A Minibinder for a Bacterial Activator of Hsp90 ATPase Homologue Domain

A phenylalanine on one of the target's strands lay where the helices and strand of an 86-residue minibinder converged. The target was a bacterial Activator of Hsp90 ATPase homologue 1/2-like C-terminal domain-containing protein. All structures and effects of sequence changes described here were computed, not measured.

Target sequence: MKSEIKISGDRLQITRVFHAPRALVFGWWTQAEKLRQWSGCKQATACEIVMDFRVGGGFTQKMQIAVNGGTCEFSFSGTYQEIVDPERIVYRADFGNVATRVTVEFFEEGQHTKVVLTHEGFPDESFCKNVSQGTSESLDKLDVLMAGQAMVSPL

Starting binder: QDFSGYGFYEYVAFYTKMAADAVRALRKMPSGKLAARRLAKQMRANGITYHPDDEEEDEEEVEDVPILPLPALFRLVLPLYHLLNQ

That phenylalanine, target F74, met binder F8 and V12 from helix 1, I48 from the strand and L70 from helix 3. Binder G47, T49 and H51 formed backbone hydrogen bonds with target S75, E73 and T71. Each mutant was compared with the template, the best design up to that point.

The first mutant was F3→T/T49→K, and its predicted binding worsened. Binder T3, in a loop, formed a backbone hydrogen bond to target N130, which F3 had only grazed, and K49 preserved the strand pairing with target E73. Binder R24 and I48, however, lost their packing on target G69 and C72, respectively.

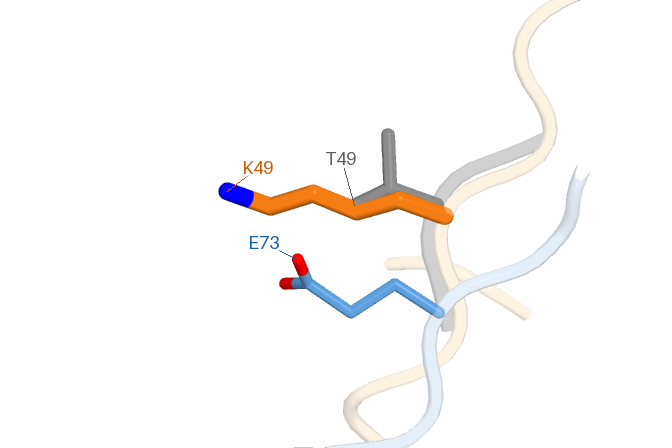
T49→K beside target E73, with the old side chain gray, the new one orange and the target blue. Only one of the repeated predictions is pictured each time, with dashes for its possible hydrogen bonds; the text counts only contacts that most of the models share.

Binding after Y6→L/A40→L was predicted to be stronger, and this mutant became the template. Binder loop residue 6 went from brushing target N130 and Q133 to brushing Q133 and E137, while residue 40 in helix 2 had no steady target contact either way. These contacts did not explain the gain.

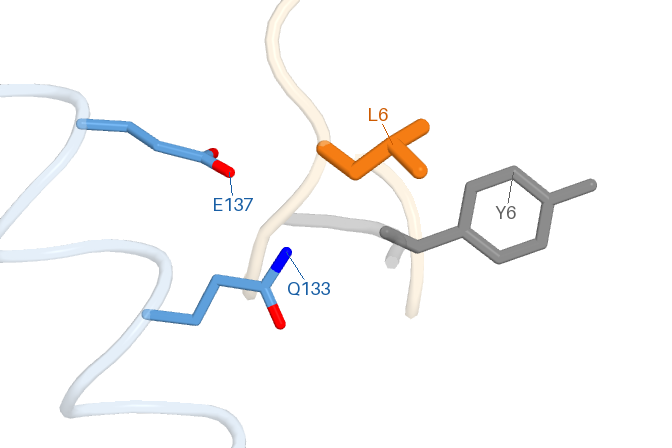
Y6→L near target Q133 and E137, with the old binder laid onto the new pose.

Relative to the template, F8→R/M43→A seemed to strongly disfavor complex formation, and no reliable pose emerged. Binder F8 had nestled among target F74, F95, F127 and V131, whereas M43 in helix 2 had only skimmed target C72. A charge in that hydrophobic pocket was the likelier cause, though shortening M43 could also have loosened the fold.

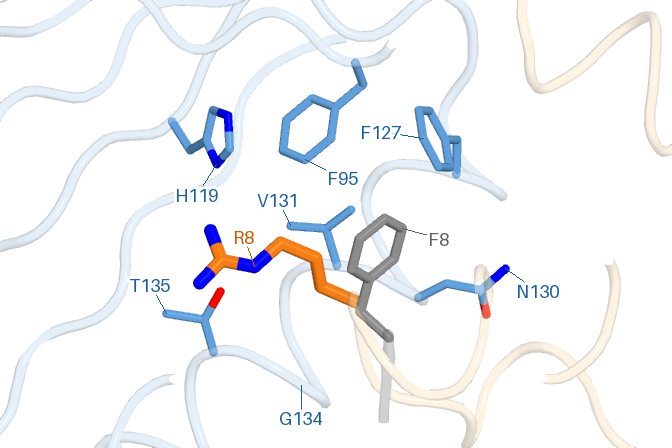
F8→R among target F95, F127, N130 and V131.

Mutant Y50→D/L68→E showed a large loss in predicted affinity and could not be placed with confidence. The ring of binder Y50 had rested on target V67 and C72, while loop residue L68 had scarcely reached target N97. A short, charged aspartate was probably a poor substitute for that ring.

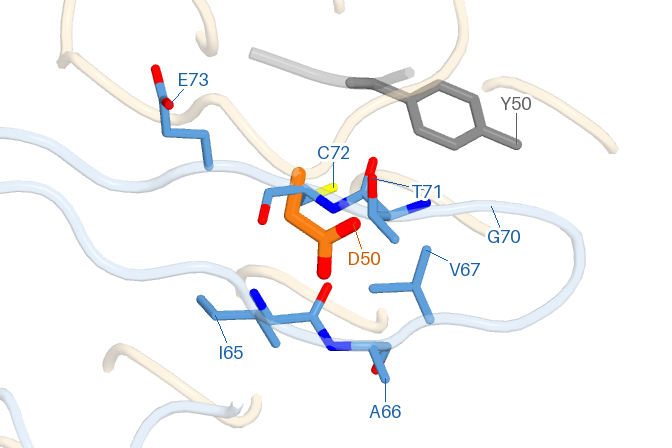
Y50→D near target V67 and C72, with the mutant laid onto the template's pose.

When A20→E/H51→R was assessed, its modelled binding was far weaker than the template's, again with an uncertain pose. Binder A20 in helix 1 had packed against target V67, where a larger, charged side chain may not have fitted. H51 had bonded to target T71 through its backbone, which arginine could in principle also do.

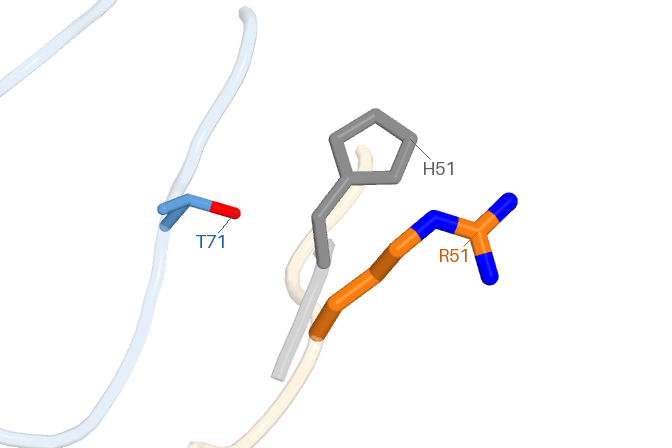
H51→R beside target T71.

With Q1→V/N46→I, predicted binding declined. Binder residue 1 had no steady target contact in either form. At residue 46 in helix 2, isoleucine traded light contacts with target S75 and N97 for others with V98 and F127. Binder F8 lost its packing on target F127, and binder I67 its backbone bond to target N97, perhaps outweighing new packing elsewhere.

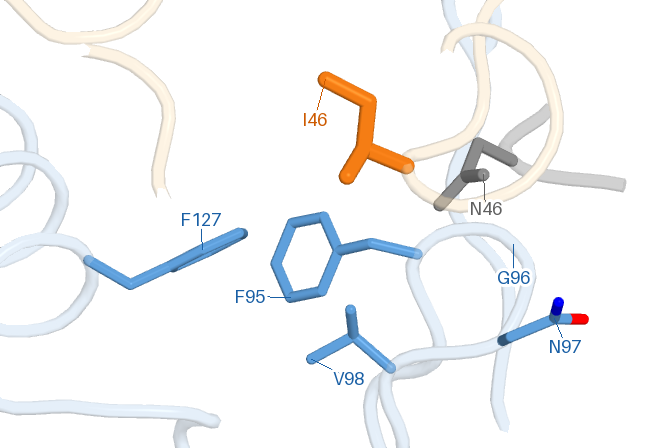
N46→I near target F95, G96, N97, V98 and F127.

Binding after G5→L/V12→I was computed to be much weaker. Binder loop residue 5 lost its slight contact with target E137. I12 kept target F74 but not M63, and binder Y9 lost its hydrogen bond to target Q61. The extra carbon may have displaced helix 1, or the loop may have needed glycine's flexibility.

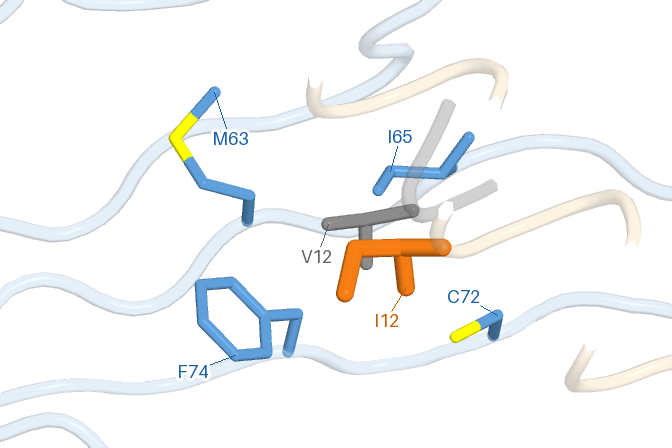
V12→I among target M63, I65, C72 and F74.

Compared with the template, L6→V/P71→A appeared to disfavor the complex. Binder V6 brushed target E137 but no longer Q133. In helix 3, A71 kept proline's contact with target F127 but lost P123, and the salt bridge from binder R75 to target D124 disappeared. Proline's rigid ring may have helped seat this helix.

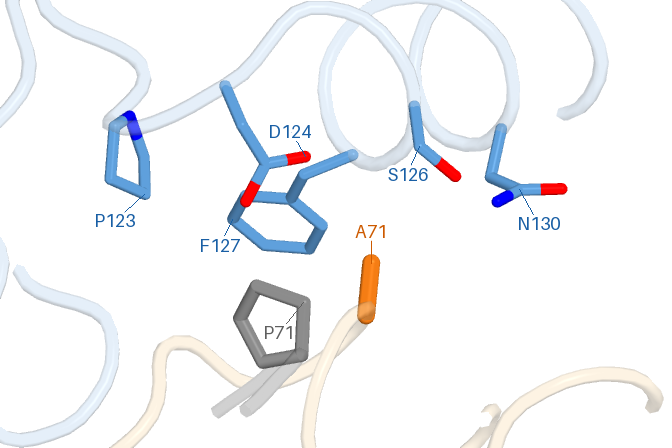
P71→A near target P123, D124 and F127.

Mutant Y11→F/L70→F gave a large drop in expected affinity. Without its hydroxyl, binder residue 11 only grazed target N130. F70 added target F74 to leucine's contact with F127, but the bond from binder Y9 to target Q61 was lost. Added packing thus did not guarantee a better prediction.

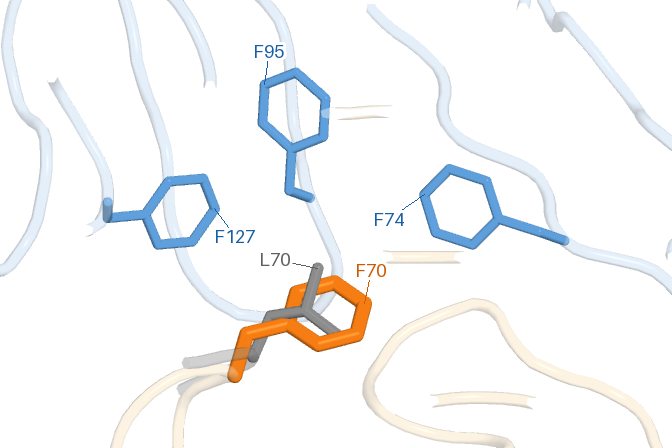
L70→F against target F74, F95 and F127.

The N46→T/Y50→F mutant was predicted to bind far more weakly than the template. Binder T46 packed on target G96 in place of asparagine's scattered light contacts, and F50 still lay on target V67 and C72. The contacts offered little explanation for so large a loss.

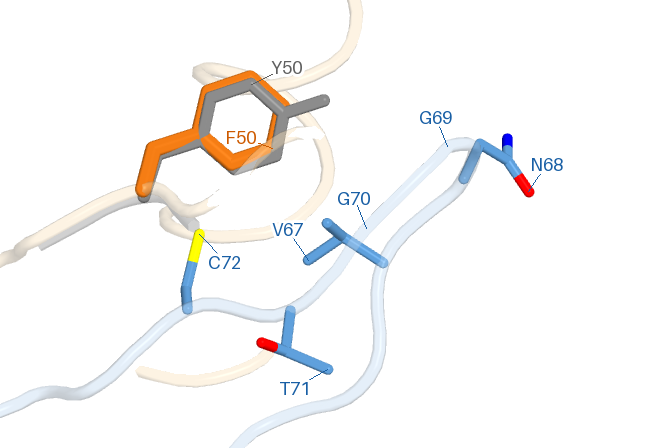
Y50→F beside target V67, N68, G69 and C72.

For Y11→K/N46→Q, modelled binding worsened sharply. Binder K11 merely brushed target N130 and Q133, where tyrosine had packed on N130, and Q46 remained loosely engaged around target G96. Binder I67, P71 and R75 lost their links to target N97, P123 and D124, respectively, suggesting that helix 3 and its preceding loop were less well seated.

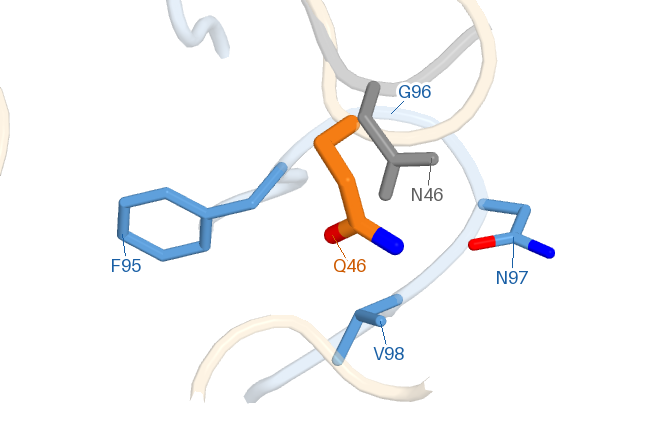
N46→Q near target F95, G96, N97 and V98.

Binding after G7→R/Y9→H was expected to be weaker. Binder loop residue 7 exchanged a backbone hydrogen bond to target E137 for a salt bridge with it and packing on G134. H9 retained target G40 and M63 but lost F76 and the hydrogen bond to Q61. The shorter ring probably could not reach as far as tyrosine.

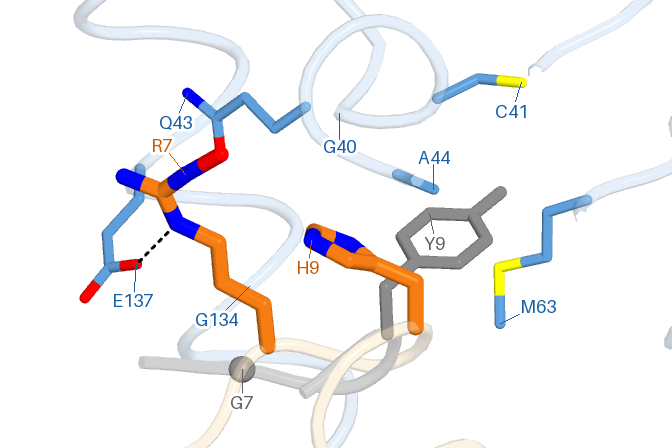
Y9→H and G7→R near target G40, M63, G134 and E137.

Relative to the template, F8→H/L68→F was predicted to hinder complex formation. Binder H8 held on to target F95 and F127 but lost F74 and V131, while residue 68 still only skimmed target N97. The smaller, more polar ring presumably filled the pocket less well.

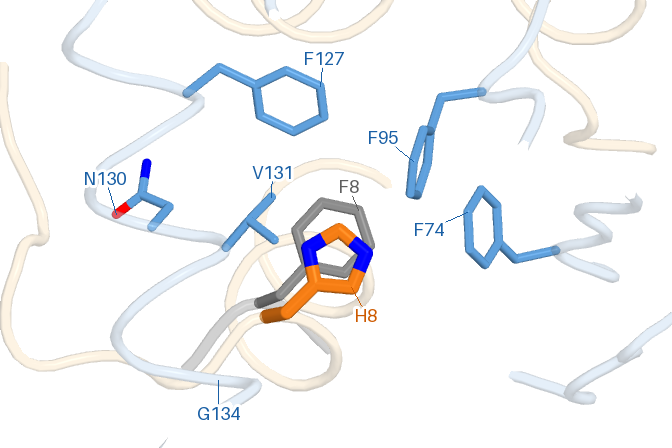
F8→H among target F74, F95, F127 and V131.

Mutant D21→P/R24→H showed a steep fall in computed affinity. Binder P21 lost aspartate's hydrogen bond to target N68, and residue 24 moved from target N68 to G69. The pose shifted, pulling binder F8 off target F74, F127 and V131. Proline, lacking a backbone NH, may have distorted helix 1.

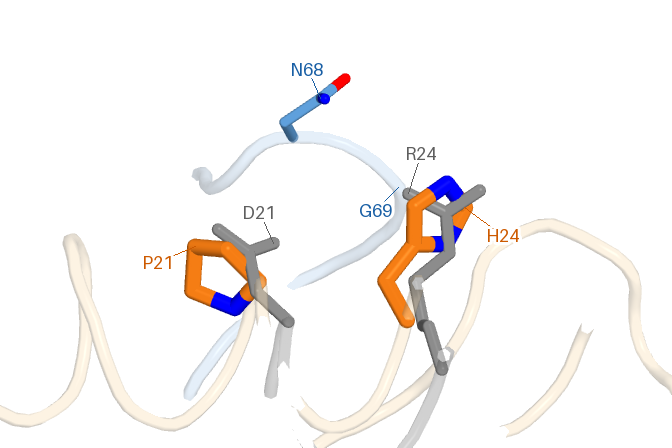
R24→H and D21→P beside target N68 and G69.

When T16→M/P52→D was assessed, its predicted binding was about level with the template's, and the template was retained. Binder M16 in helix 1 added target F74 to threonine's contacts with I65 and C72, but binder I48 lost target C72, a possible offset. Strand residue 52 still grazed target G69, though no longer G70.

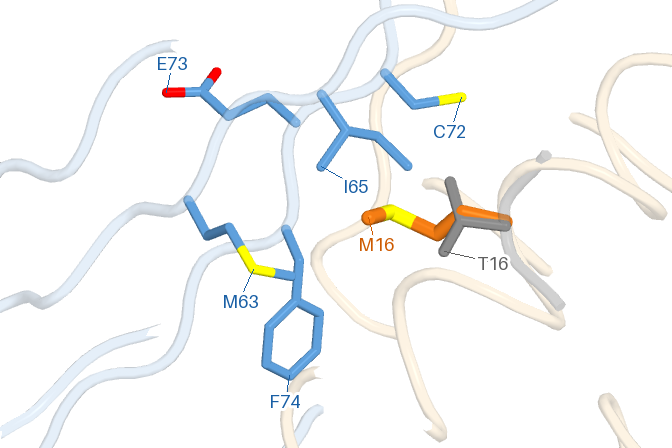
T16→M among target I65, C72 and F74.

With F14→E/P66→E, predicted binding improved, and this mutant became the template. Neither binder position, in helix 1 and a loop respectively, touched the target steadily before or after. Binder K17 lost target V67, and binder E10 came near the like-charged target E137, so the contacts did not account for the gain. The glutamates may simply have suited the binder's surface.

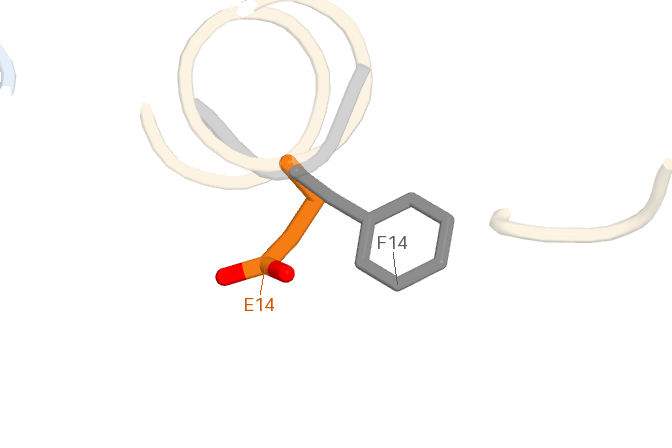
F14→E, with no target residue close enough to be drawn.

Binding after L70→F/P71→A was modelled as much weaker. Binder F70 kept target F127 but lost F74, and A71 kept target F127 but lost P123 and D124. Each change had already appeared in a poorer mutant, suggesting that leucine and proline fitted better here, although neither was tested alone.

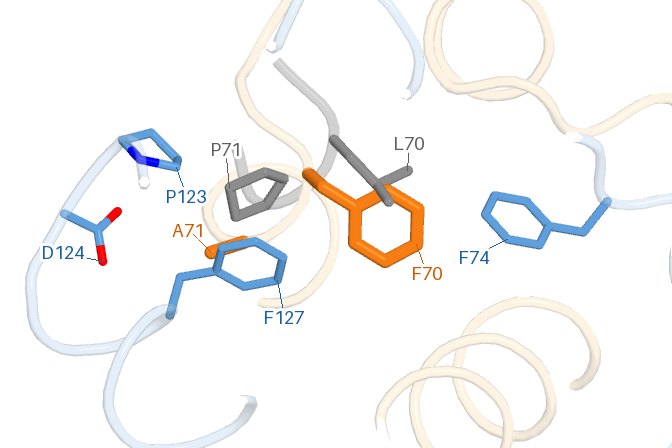
P71→A and L70→F near target F74, P123, D124 and F127.

The best design therefore carried Y6→L/A40→L/F14→E/P66→E. It had a confidently modelled interface and far better predicted binding than the starting binder.

Final binder: QDFSGLGFYEYVAEYTKMAADAVRALRKMPSGKLAARRLLKQMRANGITYHPDDEEEDEEEVEDVEILPLPALFRLVLPLYHLLNQ

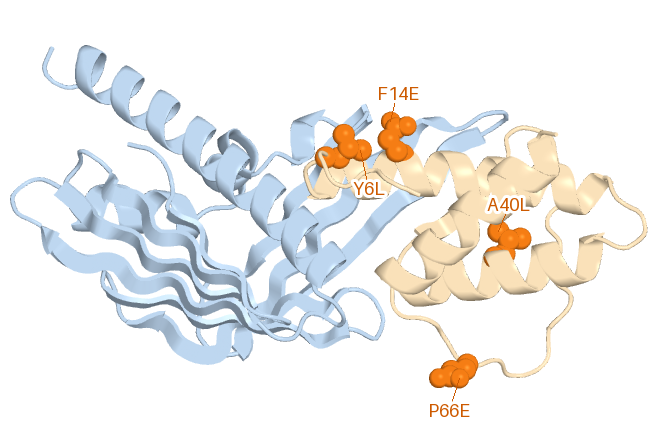
The final complex, with the target pale blue, the binder pale orange and the side chains that differ from the start as orange spheres.

Because the changes came in pairs, preferences at single positions remained inferences. The predictions favored a nonpolar ring at binder position 8, in the pocket of target F74, F95, F127 and V131. They favored tyrosine at 9 to reach target Q61 and F76, tyrosine at 11 against target N130, valine at 12 on target M63 and F74, and alanine at 20 against target V67. Binder D21 supplied a hydrogen bond to target N68, and the strand paired with the target's backbone while Y50 covered target V67 and C72. Binder L70 and P71 suited target F127, with R75 bridging to target D124, and asparagine at binder position 46 was never bettered.

The predictions argued against charge on the hydrophobic patches, proline within helix 1 and the assumption that similar side chains are interchangeable at close contacts. What they favored was keeping the central interface intact and varying positions at or beyond its rim.